Engineer: What is the target?

Analyst: A UspA domain-containing protein from Bacilli, possibly just one domain of it. The binder is a nanobody.

Engineer: Here are the sequences, each numbered sequentially, with no antibody scheme.

Target: MKELTDFEVKIHRYNRILVAIDSDDFVSSKPAFEYACTTARLFDIPLGIVTVLETGDLNIFQTLSPDTLSDRRSEVAHLVDTYVEKAKAFGVLEVTPYLSEGKPGHVIVDTIIPEFKPDLVVVGSERKNNRSTIGSQAAHIVRYAPCSVIVVRN

Starting nanobody: QVQLVESGGGLVQAGGSLRLSCTASGYTIIDSNLAWYRQAPGKERELVAAIDSGGSTNYADSVKGRFTISRDNTKNTVSLQMDSLKPEDTAVYYCNAKLRLGDSGIIWHFWGQGTQVTVSS

Backbone model:
Amino acid sequence: MKELTDFEVKIHRYNRILVAIDSDDFVSSKPAFEYACTTARLFDIPLGIVTVLETGDLNIFQTLSPDTLSDRRSEVAHLVDTYVEKAKAFGVLEVTPYLSEGKPGHVIVDTIIPEFKPDLVVVGSERKNNRSTIGSQAAHIVRYAPCSVIVVRN
Amino acid sequence: QVQLVESGGGLVQAGGSLRLSCTASGYTIIDSNLAWYRQAPGKERELVAAIDSGGSTNYADSVKGRFTISRDNTKNTVSLQMDSLKPEDTAVYYCNAKLRLGDSGIIWHFWGQGTQVTVSS
């Protein structure tokens, strides 16, 4: 393998990081968020923060309580504002927050990634019966994202 | 509650025309960036056309010259005129609105439920 023998390792780094946070599970989101902030500060690169409100699962409850979605949107917006504050306080200079609605994995792959253009997406693991697992939304991102993906386990 | 409701989809022969309409409720679209996306079976959702709050438009290469996005802030609607339709245009079409809200200027993406467009050969 002459090409491998003559090969030299060059710096390979990411230049735009998107972290997906779960509005309902700070504990699962924390390690992913901390990793993304650490990496963004270390390399002085832009950080995108996205959360997706799962409106498909909420539509049944909206028929019974139409104000529930409005209250939830306000709550999640405040949560996202708090994550932005924490990232900036940690020393991340450029932070772009996103909020969307739908199926999280699909929305992130189909809409948010093409808009923010990250070369790294950071997601958390799902907690199930005190075990860290890769949820269906994270699995979709891993399978279909056109860029590198890191799943940060609890 | 923010809702986006699409209408105007259906079955049309190749070469025909359709006009999609999306009406927003729960907010006014005047400050929104608005877009139409589409998704064919087994494919990723793709941007078709976008119009910003100032009226500037952007189109996917595959639809330039055939599709026209427009907005009517007084009727709280965004529309997509689709001319010279091709079988390749068959997809579910989604209305999308983007706003900057919150203390940190959160980019909020709101979606309609989608309307089917089928173009027969």

Where is the site?

Analyst: Along the target's strand from Thr96 to Glu101 and the helices beside it, with the nanobody's CDR3 making most of the contact. Every structure and binding effect here is computed, not measured.

Engineer: Swaps are always in the nanobody, and the residues they touch are the target's. What about Trp108Leu/His109Ser, in CDR3? Trp108 rests on Arg73 and Leu99. His109 pairs backbones with Leu99, contacts Ser100 and Thr111, and hydrogen-bonds to Glu115.

Analyst: That mutant is predicted to bind far worse, with no reliable placement on the target. Losing two rings probably removes too much contact surface, though their effects can't be separated.

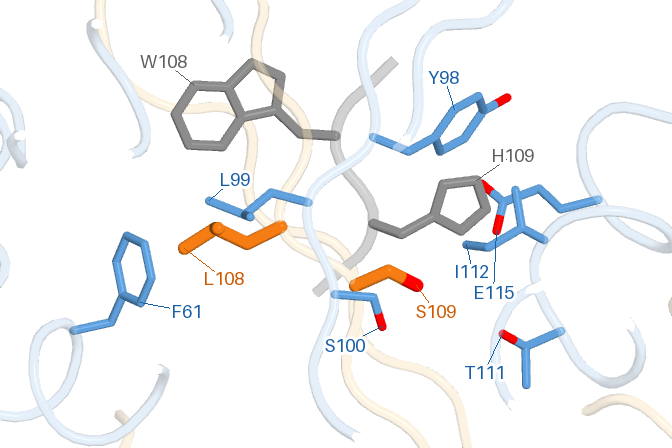
Trp108Leu/His109Ser near target Tyr98, Leu99, Ser100 and Glu115, with old side chains gray, new ones orange and target residues blue. Each close-up shows one of several predicted models, with close polar atoms joined by dashes; the text counts only contacts that most of the models share.

Engineer: And Gly105Ser? This CDR3 glycine only grazes Pro97.

Analyst: It is expected to be a weaker binder, and its position is uncertain. So slight a contact explains little; the loop's shape may be sensitive here.

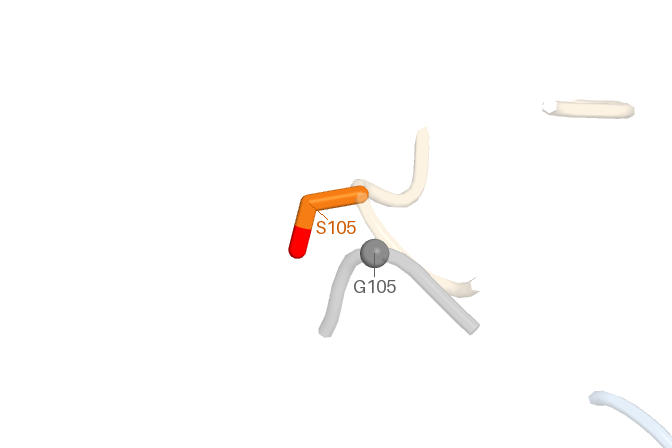
Gly105Ser laid onto the earlier pose, with no target residue close enough to draw.

Engineer: How about Ile106Met/Phe110His, also in CDR3? Ile106 nestles among Ala77, Val80, Pro97, Tyr98 and Leu99, while Phe110 lies against Arg73 and Glu101.

Analyst: The pair is predicted to be very harmful, and no dependable pose emerges. Flexible methionine may fit that hydrophobic patch poorly, or histidine may be too polar a substitute for phenylalanine.

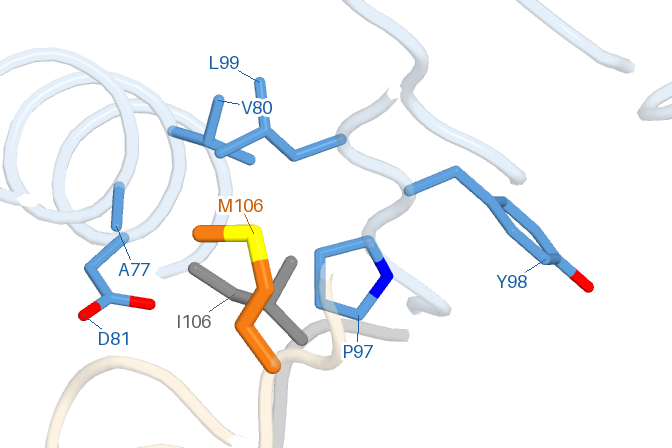
Ile106Met among target Ala77, Val80, Pro97 and Leu99.

Engineer: What does Gly102Val do? That CDR3 glycine just brushes Asp81.

Analyst: The mutant is predicted to bind worse and cannot be placed with confidence. Branched valine might restrict a bend that glycine allows.

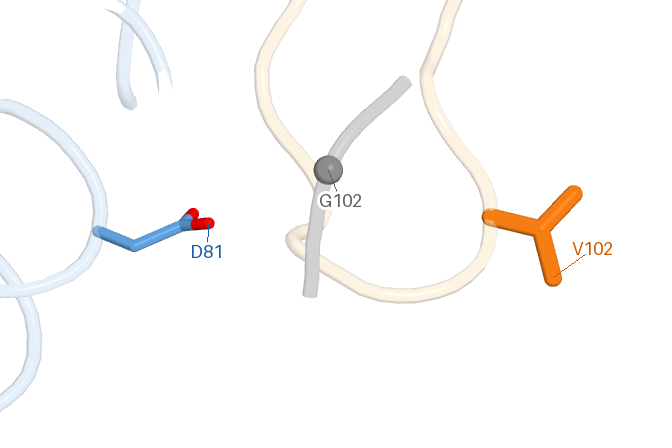
Gly102Val laid onto the earlier pose, beside target Asp81.

Engineer: Ser32Ala is in CDR1, where the serine has no lasting contact with the target. How does it fare?

Analyst: It is expected to be a stronger binder and becomes the running best. Alanine makes no steady contact either, so the effect is presumably indirect. In the framework, Gln1 gains a hydrogen bond to Arg73, Gln3 meets Phe61, and Tyr37 meets Thr111, which the nanobody's His109 stops touching.

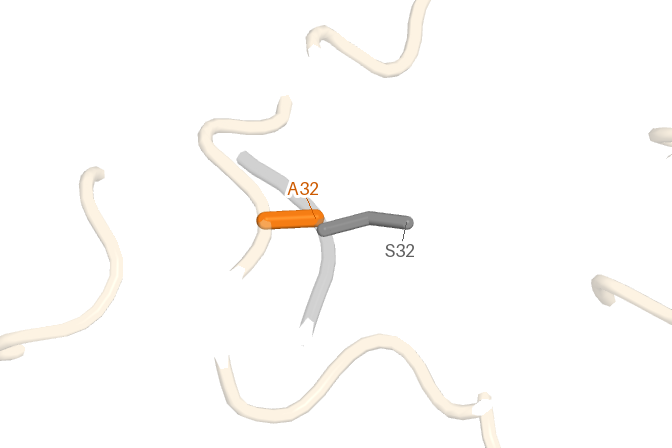
Ser32Ala, with no target residue close enough to draw.

Engineer: On that background, what about Ile106Thr/Phe110Pro? Ile106 occupies its hydrophobic patch, and Phe110 leans on Arg73.

Analyst: Predicted binding is much worse, with no trustworthy pose. Threonine brings a hydroxyl to a greasy surface, while proline removes a ring and constrains the backbone. Either could be responsible.

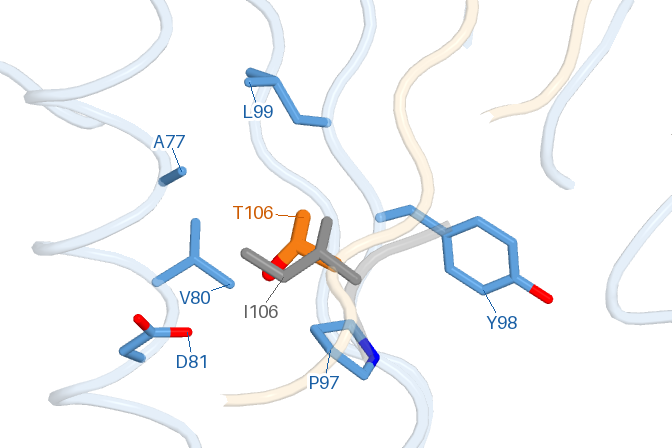
Ile106Thr near target Ala77, Val80, Pro97 and Leu99.

Engineer: And Lys98His/Trp108Asp? Lys98, in CDR3, forms a salt bridge with Glu115, and Trp108 covers Arg73, Ala77 and Leu99.

Analyst: Expect a far weaker binder, with no clear placement. Mostly neutral histidine would probably give up the salt bridge, and aspartate would put charge against the target's nonpolar Leu99.

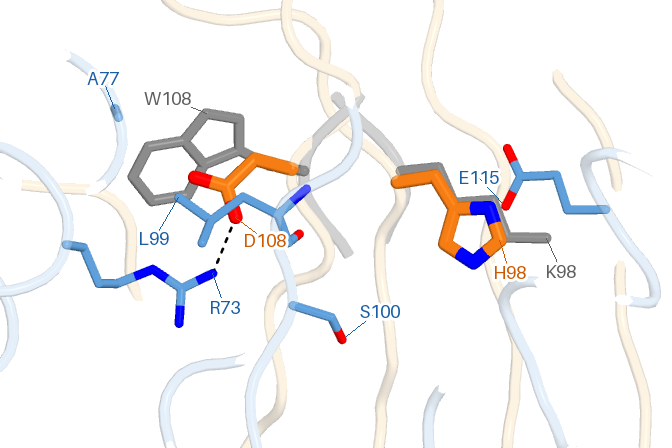
Lys98His/Trp108Asp near target Arg73, Ala77, Leu99 and Glu115.

Engineer: What about Gly105Pro, at the glycine that skims Pro97?

Analyst: The swap is predicted to be harmful. The proline finds no steady contact, and the pose shifts. The nanobody's Gln1 and Val2 trade hydrogen bonds with Arg73 for bonds to Thr55 and Glu101, and its Gln3 leaves Phe61. A stiffer loop may seat differently.

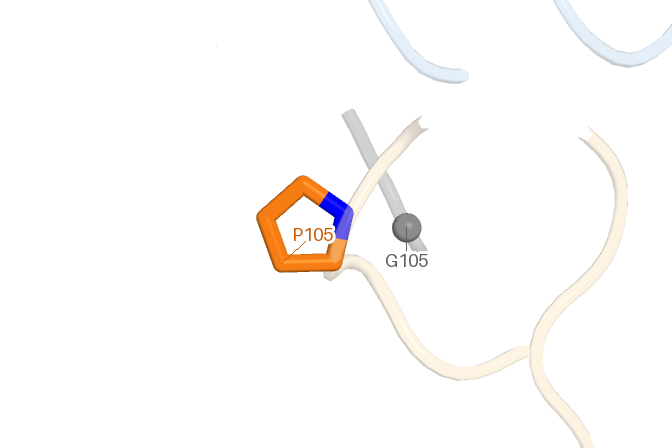
Gly105Pro, with the old binder laid onto the new pose and no target residue close enough to draw.

Engineer: And Gly105Pro/His109Phe? Gly105 skims Pro97; His109 pairs backbones with Leu99, touches Ser100 and Ile112, and hydrogen-bonds to Glu115.

Analyst: This mutant is predicted to bind better, so both swaps join the running best. Pro105 now rests on Pro97. Phe109 keeps the backbone pairing, adds a backbone bond to Ser100, and fits against Tyr98, Ser100, Thr111, Ile112 and Glu115. The nanobody's Tyr37 and Glu44 lose their packing on Thr111 and Asp110, and its Asp103 no longer sits near the like-charged Asp81. Since proline alone is unfavorable, the more hydrophobic ring probably drives the gain, though the two may cooperate.

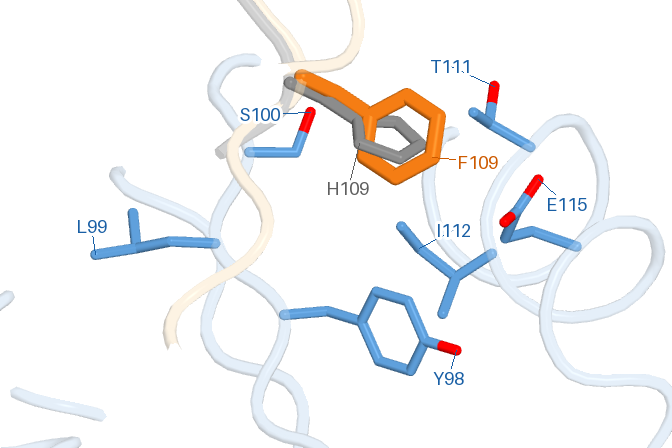
His109Phe among target Tyr98, Ser100, Thr111, Ile112 and Glu115.

Engineer: How about Ile107Met/Phe110Tyr? Ile107, in CDR3, pairs its backbone with Pro97 and Leu99 and lies on Tyr98. Phe110 contacts Arg73.

Analyst: Together they are predicted to be very harmful, leaving the pose unresolved. Branched isoleucine favors a strand shape, which methionine may support less well, but tyrosine's hydroxyl could also be at fault.

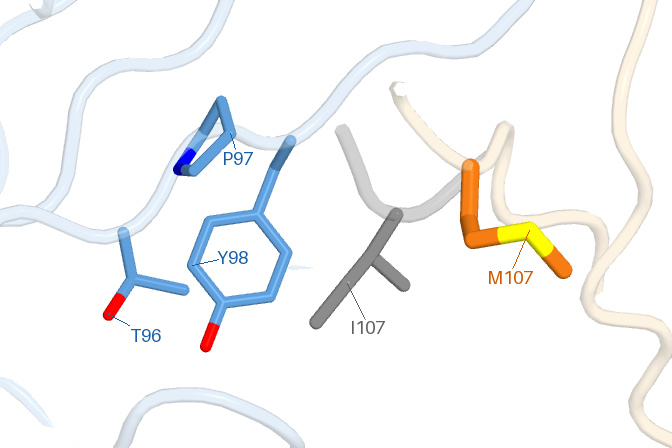
Ile107Met beside target Thr96, Pro97 and Tyr98.

Engineer: What does Phe109Ser do to the ring between Tyr98, Thr111 and Ile112?

Analyst: The mutant is expected to be a much weaker binder, without a reliable pose. Serine could still pair backbones, so this lone swap suggests the side chain's packing matters.

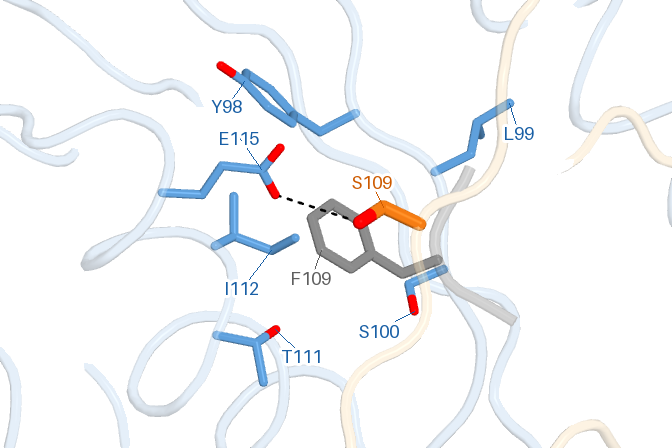
Phe109Ser near target Tyr98, Thr111, Ile112 and Glu115.

Engineer: And Ile107Phe/Phe110Arg, replacing the contacts with Tyr98 and Arg73?

Analyst: It is predicted to bind far worse, and its placement is unclear. The new arginine may repel Arg73, or the new ring may crowd the paired strands.

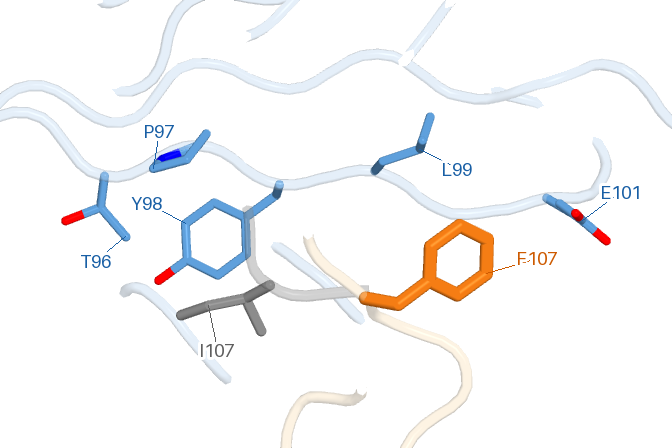
Ile107Phe near target Pro97, Tyr98 and Leu99.

Engineer: What about Pro105Val/Phe109Gln? Pro105 sits on Pro97, and Phe109 against Tyr98, Ile112 and their neighbors.

Analyst: A far weaker binder is expected, with no convincing pose. Polar glutamine may replace the ring poorly, as serine seems to, but valine's share is unknown.

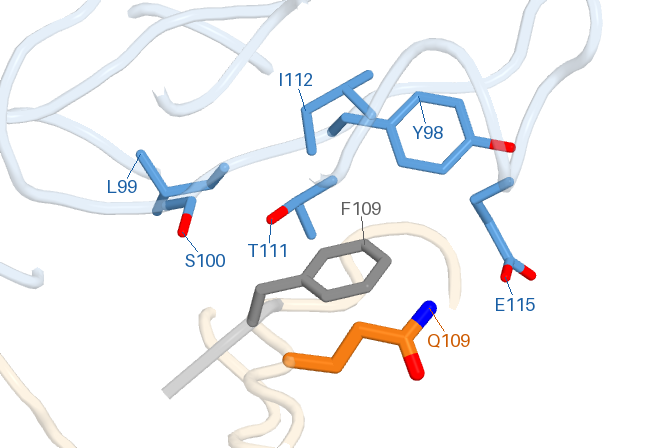
Phe109Gln near target Tyr98, Thr111, Ile112 and Glu115.

Engineer: And Asn33Thr/Leu99Met? Neither the nanobody's Asn33, in CDR1, nor its own Leu99, in CDR3, steadily touches the target.

Analyst: The pair is predicted to be helpful and enters the running best. Neither new residue makes steady contact, and Phe109 loses its backbone bond to Ser100. The contacts don't explain the gain, and neither swap can be credited alone.

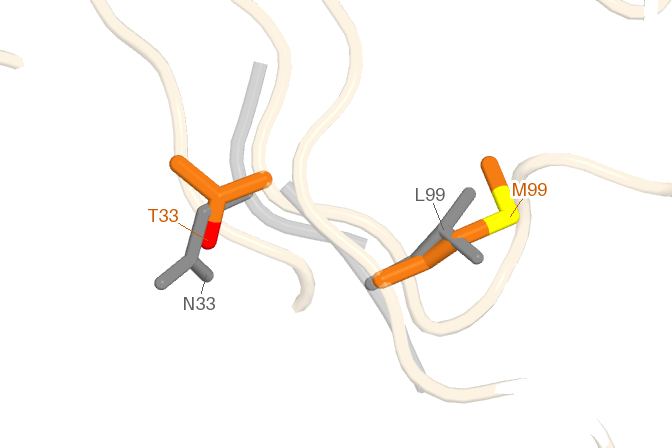
Asn33Thr/Leu99Met, with no target residue close enough to draw.

Engineer: How about Ile107Phe/Trp108Phe? Ile107 pairs with the target's strand and touches Tyr98, while Trp108 spans Arg73 and Leu99.

Analyst: That mutant is predicted to bind much worse, with no settled placement. Both positions stay hydrophobic, so shape and size probably matter at one or both.

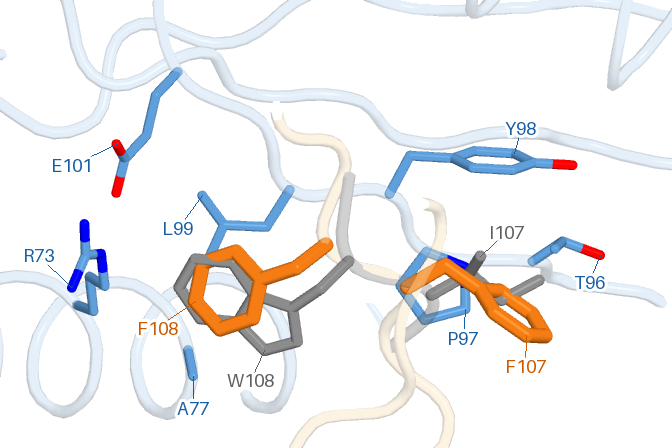
Ile107Phe/Trp108Phe near target Arg73, Ala77, Tyr98 and Leu99.

Engineer: And Ile106Val/Phe110Tyr? Ile106 touches Ala77, Val80, Pro97 and Leu99, and Phe110 touches Arg73.

Analyst: These modest swaps are predicted to be very harmful, and the pose is uncertain. Valine may underfill the patch, or the added hydroxyl may fit badly.

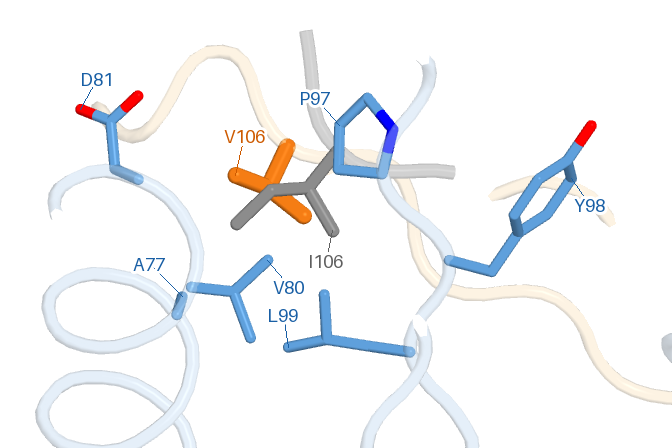
Ile106Val among target Ala77, Val80, Pro97 and Leu99.

Engineer: What about Phe110Leu, at the ring against Arg73?

Analyst: It is expected to be a far weaker binder. Leucine touches Glu101 instead of Arg73. Phe109 regains its backbone bond to Ser100, while the nanobody's Glu44 loses a hydrogen bond to His106. A flat, nonpolar ring seems to suit the arginine better. This position alone might therefore account for the paired losses that involve it.

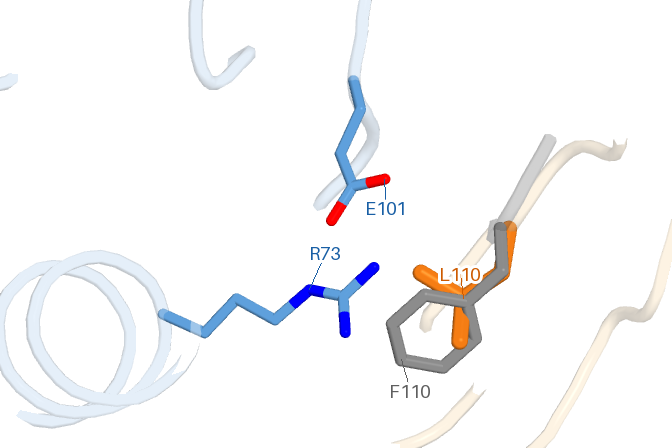
Phe110Leu near target Arg73 and Glu101.

Engineer: Which design is best overall?

Analyst: The one carrying Ser32Ala/Asn33Thr/Leu99Met/Gly105Pro/His109Phe. It is predicted to bind far better than the start, with a confidently modelled interface.

Its sequence: QVQLVESGGGLVQAGGSLRLSCTASGYTIIDATLAWYRQAPGKERELVAAIDSGGSTNYADSVKGRFTISRDNTKNTVSLQMDSLKPEDTAVYYCNAKMRLGDSPIIWFFWGQGTQVTVSS

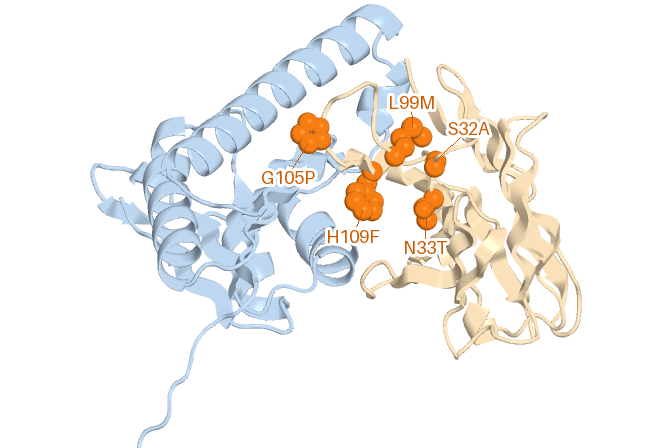
The final complex, with the target pale blue, the binder pale orange and side chains that differ from the start as orange spheres.

Engineer: So what does this target want from a binder?

Analyst: The predictions favor a CDR3 whose backbone, at 107 and 109, pairs with the target's Pro97 and Leu99. The clearest side-chain preferences are phenylalanine at 109, against Tyr98 and Ile112, and at 110, against Arg73. They also favor keeping Ile106 in the patch by Ala77 and Val80, Ile107 on Tyr98, Trp108 over Arg73 and Leu99, and Lys98 opposite Glu115, though those four change only in paired swaps. Ala32 and the Thr33/Met99 pair appear to help indirectly, and Pro105 is favored only alongside Phe109. The predictions argue against valine at 102, serine at 105, and smaller or more polar side chains from 106 to 110, where even conservative swaps look risky.